# Tuning a nanobody against a phage tail terminator

The target was the tail terminator from Caudoviricetes: MIDANTLCFPNNVVDFLAIALEGIDPDSRIKKRPIADTDDTQTIAVFPVAWSPNNDSMEMQGRRNEPTLQRYVIMAQSFIADMDEERGIRAHSLLAARVRHTLYRGEAVALNLPTLKVTFEDTAGSVEERVARWGITGQDYMNNQVPSTGKNLFLSTTEIFVETEFV

The starting nanobody, numbered sequentially rather than by an antibody scheme, was: QVQLVESGGGLVQAGGSLRLSCAASGFSNIVWRMEWYRQAPGKEREGVAYVSINGHGTRYADSVKGRFTISRDNAKNTVYLQMNSLKPEDTAVYYCNVEGDTPDSDNEEYWGQGTQVTVSA

Backbone model:
């Protein structure tokens, strides 16, 4: 139990979001890495992209015993490849909307993401990292075409931030 | 190592029922999607049924809707296919397909060896 592969932020957030997004479209595969050049199947990908301290809440010294907030950025990408441009656009728009709705309006995410936490043990006792707040910054679209085949690639990226505190 | 153990195939008369099972082991973390496929002689392999990790997302081939039901037991990492009102056209080798995390890779796909279902007129 203690050696679970997801004993840290943001890995626990990635797994949580991937589970919430699995099954929103039966034709989609889940990946926990960015979409690669060689992907040609309909895919939803979830992966971490950034970590930073939240400087807006920092004390002058970290030894003042106030929690330091951590900010993680996670991406959820949705991807469709299709030879037919109109069919691809419409299918991808639907997939992107399902992702957006699940993350932005979904009760499962809203109720359960804030409960994520990780406990660390050290010589002084245990320290817990837990979600303090989270949000969706937006969803962007990118389309491309493979010149040699004319295959259309439709990609959207939804950006999620999660801020944590130690207690 | 990943192992998929299929059971429940056999010979049945038209109108009868069978329940296929596929027990998955060897995944290190999450078992994502579980599916059944089938391949009749001289035909391409086709998807029969799909079930999501939470059990609520399902999809069925048009030819089996209303007759087949897919389900999964996540405590046992086992997927089931309840096949009712079987027809001779359902005769095929049925394959379990499971996607999950392994120590070497995330979200990798595995296939069972297949189990024969034969429906006699």
């Amino acid at each position: 139990m203690i050696d679970a592969n997801t004993l840290c932020f943001p890995n626990n957030v990635v797994d949580f979001l991937a589970i919430a997004l699995e099954g929103i479209d039966p034709d989609s595969r889940i990946k926990k890495r960015p979409i690669a050049d060689t992907d040609d199947t309909q895919t939803i990908a979830v992966f971490p992209v950034a970590w930073s301290p939240n400087n807006d809440s920092m004390e002058m010294q970290g030894r003042r015993n106030e929690p330091t907030l951590q900010r993680y950025v996670i991406m959820a990408q949705s991807f469709i490849a299709d030879m037919d441009e109109e069919r691809g656009i419409r299918a991808h728009s639907l997939l992107a909307a399902r992702v957006r709705h699940t993350l932005y309006r979904g009760e499962a995410v809203a109720l359960n993401l804030p409960t994520l936490k990780v406990t660390f043990e050290d010589t002084a006792g245990s320290v817990e990292e837990r979600v303090a707040r989270w949000g969706i910054t937006g969803q962007d679209y990118m389309n491309n075409q493979v010149p040699s085949t004319g295959k259309n690639l439709f990609l959207s990226t939804t950006e999620i931030f999660v801020e944590t505190e130690f207690v | 190592q990943v192992q998929l153990v299929e059971s429940g195939g056999g010979l049945v008369q038209a109108g009868g029922s069978l329940r296929l099972s596929c027990a998955a082991s060897g995944f290190s973390n999450i078992v994502w999607r579980m599916e059944w496929y089938r391949q009749a002689p001289g035909k391409e392999r086709e998807g029969v049924a799909y079930v999501s990790i939470n059990g609520h997302g399902t999809r069925y081939a048009d030819s089996v809707k209303g007759r087949f039901t897919i389900s999964r037991d996540n405590a046992k990492n086992t997927v089931y296919l309840q096949m009712n009102s079987l027809k001779p056209e359902d005769t095929a080798v049925y394959y379990c397909n499971v996607e999950g995390d392994t120590p070497d890779s995330d979200n990798e796909e595995y296939w069972g060896q297949g189990t024969q279902v034969t429906v006699s007129a």

Every structure and binding outcome here came from computation, and none was measured in an experiment.

1. N29Y+S52K was expected to leave the complex about as stable as with the starting nanobody, which remained the reference, the best design so far. The start had no reliable binding pose. In the variant, Lys52 in CDR2 hydrogen-bonded to the backbone of target Glu22, Asp25 and Ser28, while Tyr29 in CDR1 grazed the target's N-terminal residues. Why these contacts brought no advantage was unclear.

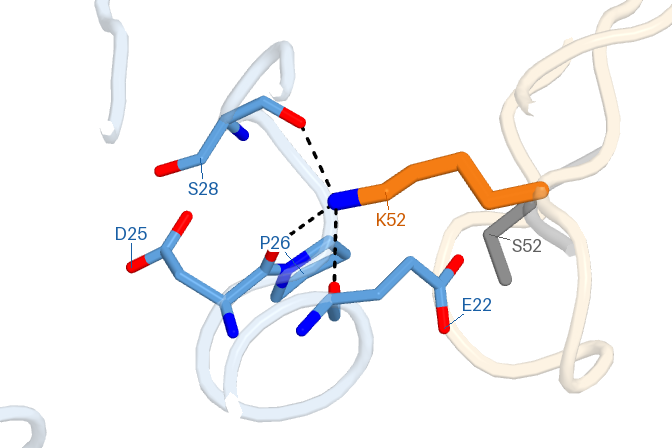
S52K near target Glu22, Asp25, Pro26 and Ser28, with the old binder laid onto the new pose, the old side chain gray, the new one orange and target residues blue. Throughout, dashed lines are the polar contacts of just the one model drawn; some don't hold up in repeat predictions, and the text doesn't count them.

2. For predicted binding, N29G was inconsequential. Removing this CDR1 side chain left the nanobody without a settled position on the target, so there were no contacts to compare.

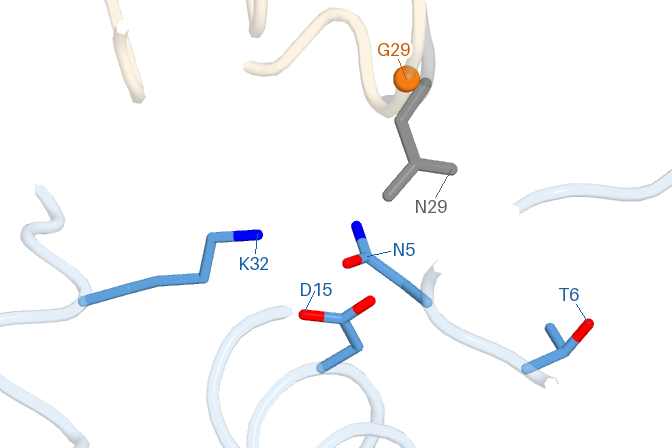
N29G with target Asn5, Thr6, Asp15 and Lys32.

3. With I53T+D106P, modelled binding worsened. The swaps made a CDR2 side chain smaller and more polar and replaced a CDR3 acid with rigid proline. Neither this design nor the reference docked convincingly, so contacts could not explain the drop.

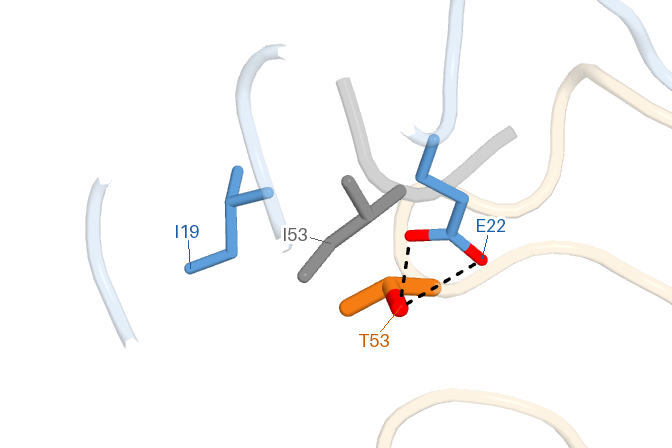
I53T with target Ile19 and Glu22.

4. The computation placed D101E far above the reference, and it became the new one. A defined pose emerged, with Glu101 in CDR3 forming a salt bridge to target Lys32, despite the like charge of target Asp15 nearby. Glutamate carries the same charge as aspartate on a chain one carbon longer, so the extra reach probably made the difference.

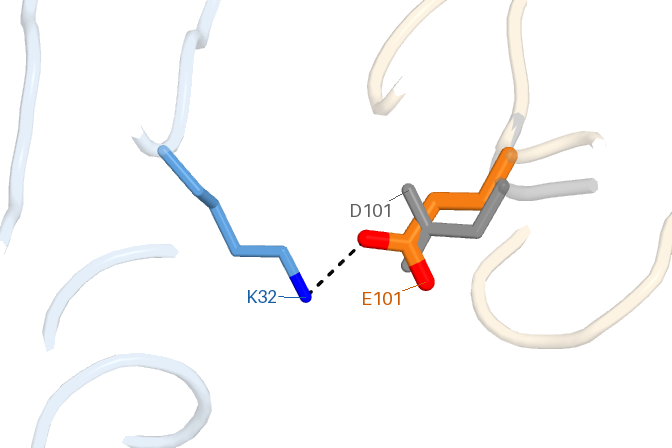
D101E with target Lys32.

5. Y50S+E101N seemed to hurt predicted binding badly. In the reference, Tyr50 in CDR2 rested against target Pro26 and Glu101 paired with target Lys32. With both the ring and the charge removed, the pose became uncertain. Either loss could have been responsible.

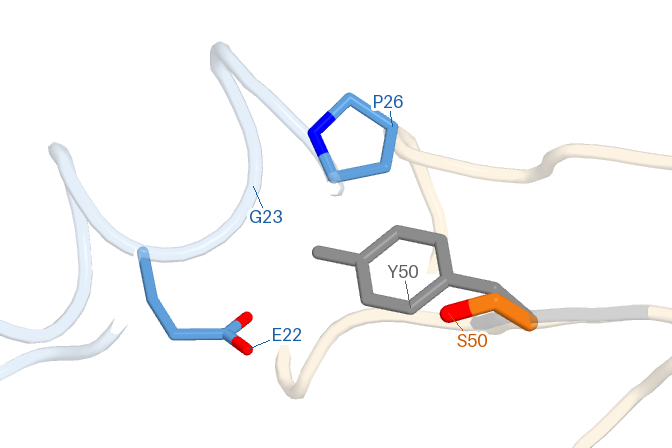
Y50S laid onto the reference pose, with target Glu22, Gly23 and Pro26.

6. E101R was expected to weaken the complex greatly. The acid that had paired with target Lys32 became a positive residue likely to repel it, and no dependable pose remained. Together with the aspartate result, this suggested that binder position 101 needed both negative charge and sufficient length.

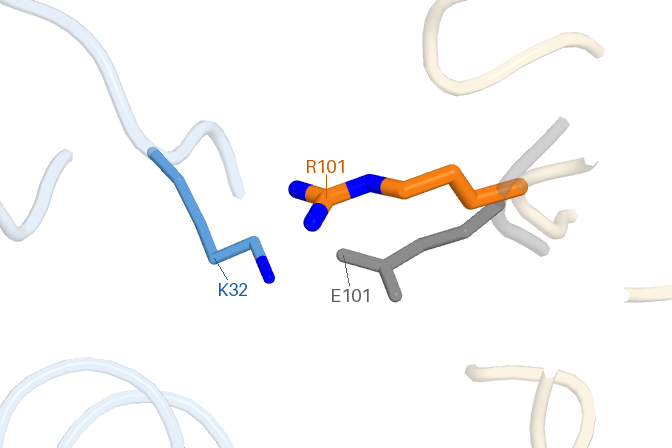
E101R laid onto the reference pose, with target Lys32.

7. For modelled binding, Y50F+N107D was harmful. Phe50 still lay against target Pro26. In CDR3, Asn107 had hydrogen-bonded to the backbone of target Ile30, whereas Asp107 formed a salt bridge with target Lys31. Binder Glu109 gained a bridge to target Arg29, but binder Asp106 lost its packing against Lys31 and its bond to the backbone of target Lys32. The new charge pairs apparently did not repay those losses, though the missing tyrosine hydroxyl may also have mattered.

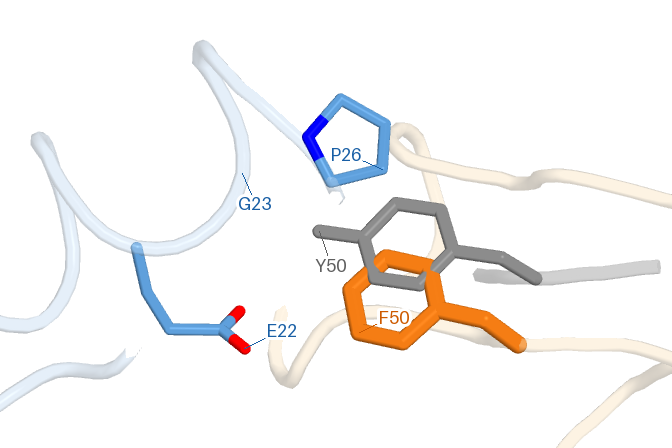
Y50F with target Glu22, Gly23 and Pro26.

8. With D106W, predicted binding fell sharply. Asp106 in CDR3 had nestled against target Lys31 and Lys32 and hydrogen-bonded to the latter's backbone, but the tryptophan variant could not be placed reliably. A bulky, uncharged ring was probably a poor match for this basic loop.

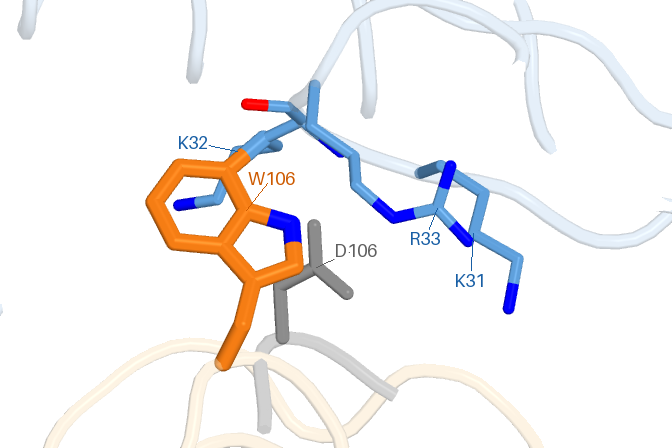
D106W with target Lys31, Lys32 and Arg33.

9. The prediction put N29F+S52G far below the reference, with no clear pose. Binder Asn29 had only brushed target Asp15 and Lys32, and binder Ser52 had only brushed target Glu22 and Gly23. Such light contacts did not explain so large a loss, although added bulk in CDR1 or added flexibility in CDR2 might have contributed.

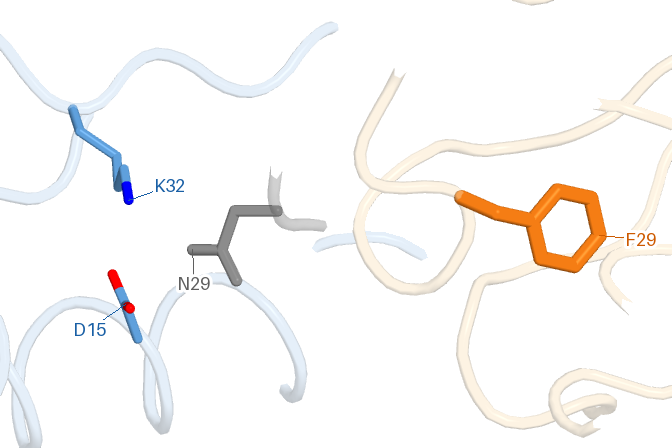
N29F laid onto the reference pose, with target Asp15 and Lys32.

10. G100A+S105G appeared to help computed binding, and both swaps joined D101E in the reference. Neither CDR3 position had made lasting contact before, and Ala100 still made none, but Gly105 formed a backbone-to-backbone hydrogen bond with target Lys32. Binder Asp106 traded its own bond to that backbone for salt bridges with target Lys31 and Arg33, while binder Ile30 lost its packing against target Asp15 and Ile19. Glycine may have let the loop fit more closely, but its effect was not separated from alanine's.

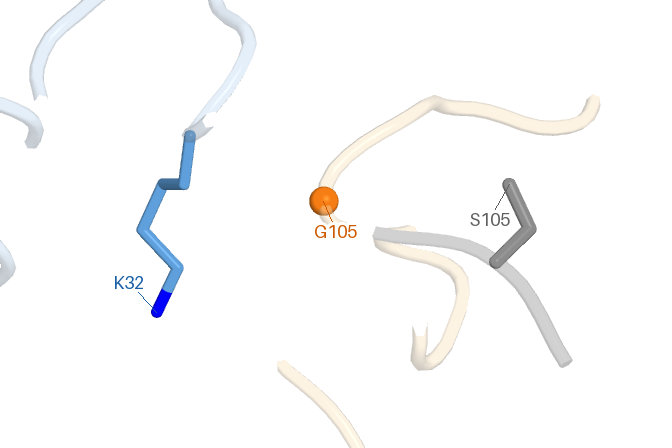
S105G with target Lys32, the old binder laid onto the new pose.

11. I53R+A100G was predicted to weaken the complex severely. Ile53 in CDR2 had packed against target Ile19 and Glu22. Arg53 kept the hydrogen bond from its backbone to Glu22 but lost that packing, and binder Tyr50 lost a hydrogen bond to Glu22. Position 100 still made no steady contact. A charged side chain plausibly suited the nonpolar Ile19 poorly, though restoring glycine may also have loosened CDR3.

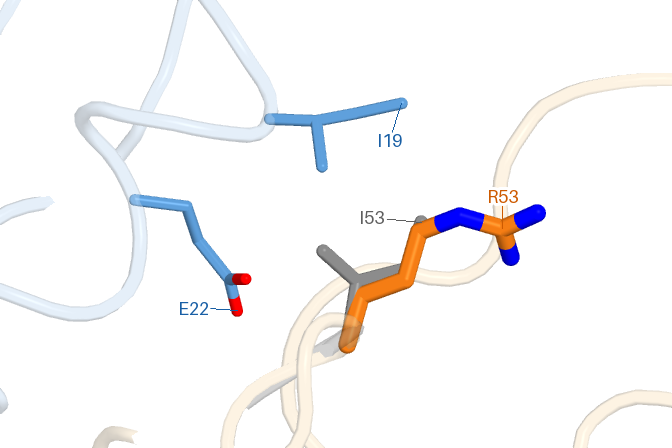
I53R with target Ile19 and Glu22.

12. For predicted binding, S28T+E99N was beneficial, and both swaps entered the reference. Position 28 in CDR1 had no lasting contact either way. Glu99 in CDR3 had formed a salt bridge with target Arg29, which Asn99 hardly reached, and binder Glu35 took over that pairing. Binder Arg33 gained a hydrogen bond from its backbone to target Glu22, while the binder lost Tyr50's bond to Glu22 and Arg59's bridge to target Asp27. Glu35 may have been the better-placed partner for Arg29, but neither swap was tested alone.

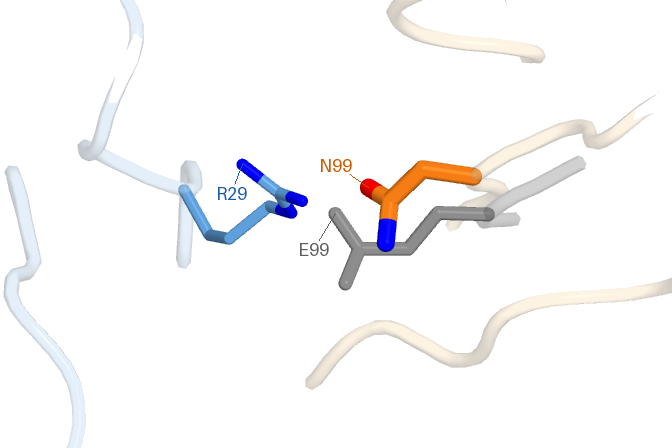
E99N with target Arg29.

13. With T28W+Y50M, modelled binding held about steady, and the reference stayed. Unlike threonine, Trp28 reached target Ala4 and Asn5, and Met50 preserved the packing against target Pro26. Binder Asn29, Ile30 and Asn54 also gained contacts, but binder Arg33 and Ile53 lost their backbone bonds to target Glu22, and Arg33 no longer lay against target Arg29. The gains and losses seemed to cancel.

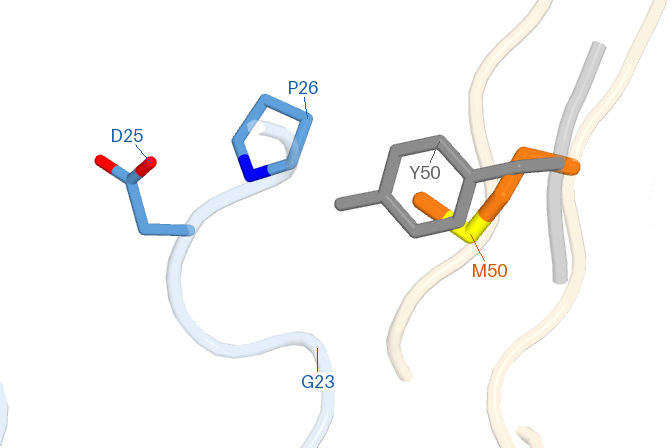
Y50M with target Gly23, Asp25 and Pro26.

14. The computation ranked S52A below the reference. Alanine sat against target Glu22 as serine had, yet its surroundings shifted. Binder Arg33 and Ile53 again lost their backbone bonds to Glu22, and Arg33 came away from target Arg29. New bonds from binder Arg33 and Asn54 to the target backbone apparently fell short of compensating. The serine hydroxyl may have helped hold CDR2 in shape.

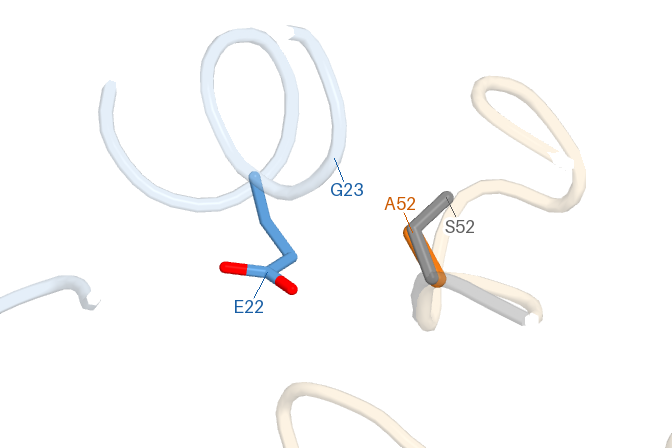
S52A with target Glu22 and Gly23.

15. I30D looked very damaging to predicted binding. The binder's Ile30, in CDR1, had only skimmed target Asp15 and Lys32, but with aspartate there the nanobody found no convincing pose. Repulsion from Asp15 was one possible cause, and loss of hydrophobic support for the loop was another.

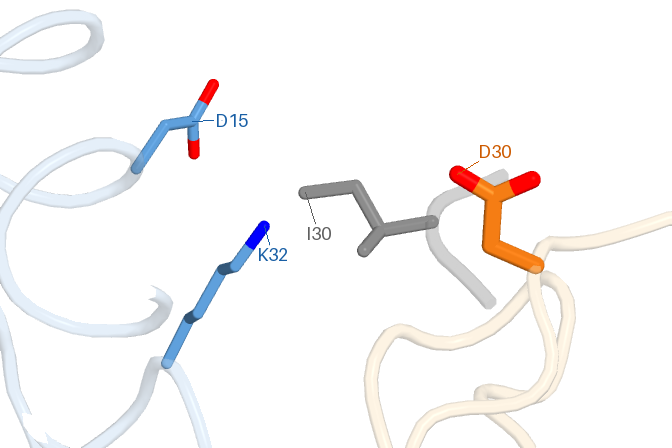
I30D with target Asp15 and Lys32.

16. N29G+I53V was expected to leave the complex essentially unchanged, and it was not carried forward. Binder position 29 had no steady contact before or after. Val53 kept isoleucine's packing against target Ile19 and Glu22 and its backbone bond to Glu22, suggesting that a smaller branched hydrophobic residue could serve. Binder Arg59 regained its salt bridge with target Asp27, with no net benefit.

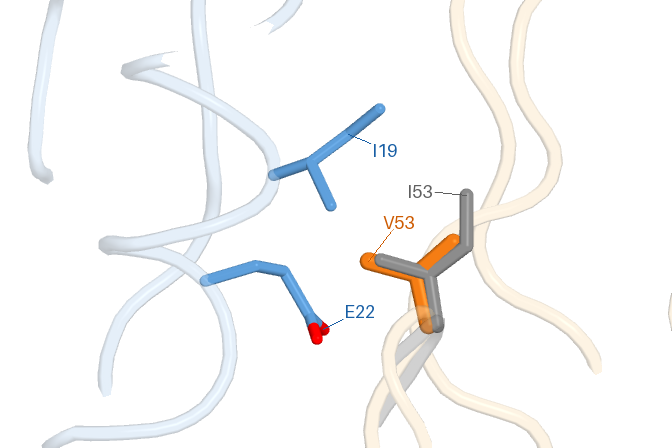
I53V with target Ile19 and Glu22.

The best overall was design 12, carrying S28T+E99N+G100A+D101E+S105G. It was predicted to bind far better than the start, with moderate confidence in its modelled interface.

Its sequence was: QVQLVESGGGLVQAGGSLRLSCAASGFTNIVWRMEWYRQAPGKEREGVAYVSINGHGTRYADSVKGRFTISRDNAKNTVYLQMNSLKPEDTAVYYCNVNAETPDGDNEEYWGQGTQVTVSA

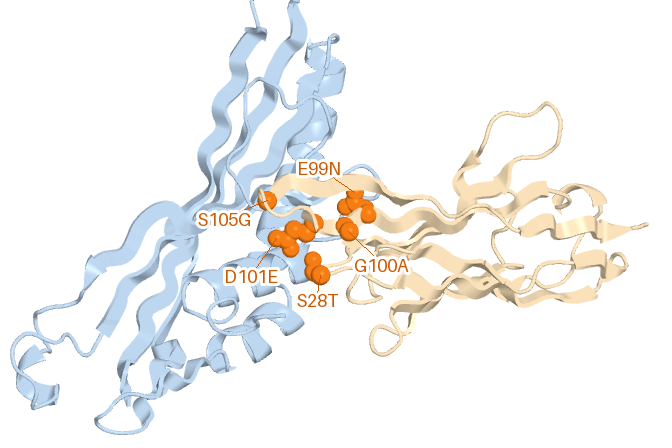
The whole final complex, with the target pale blue, the binder pale orange and the side chains that differ from the start as orange spheres.

The predictions favored an acidic CDR3 facing the target's basic stretch from Arg29 to Arg33. The clearest preference was for glutamate at binder position 101, long enough to reach target Lys32. Binder Asp106 paired with target Lys31 and Arg33, and binder Glu35 and Glu109 with target Arg29. Binder Gly105 and Asn107 added hydrogen bonds to the target backbone, although those positions were only changed alongside others.

Across the target surface from Ala18 to Pro26, the predictions favored nonpolar packing supported by hydrogen bonds. That meant a branched hydrophobic residue at binder position 53 against target Ile19, serine at 52 beside target Glu22, and a sizeable side chain such as tyrosine or methionine at 50 against target Pro26. Binder Trp32 and Arg33 also carried this surface but were never varied.

The swaps to avoid, by these predictions, were a shorter or positive side chain at binder position 101, a bulky ring at 106, an acid at 30, alanine at 52 and, less certainly, a polar or charged residue at 53. Extra salt bridges or peripheral contacts did not reliably help when existing backbone hydrogen bonds were lost in exchange.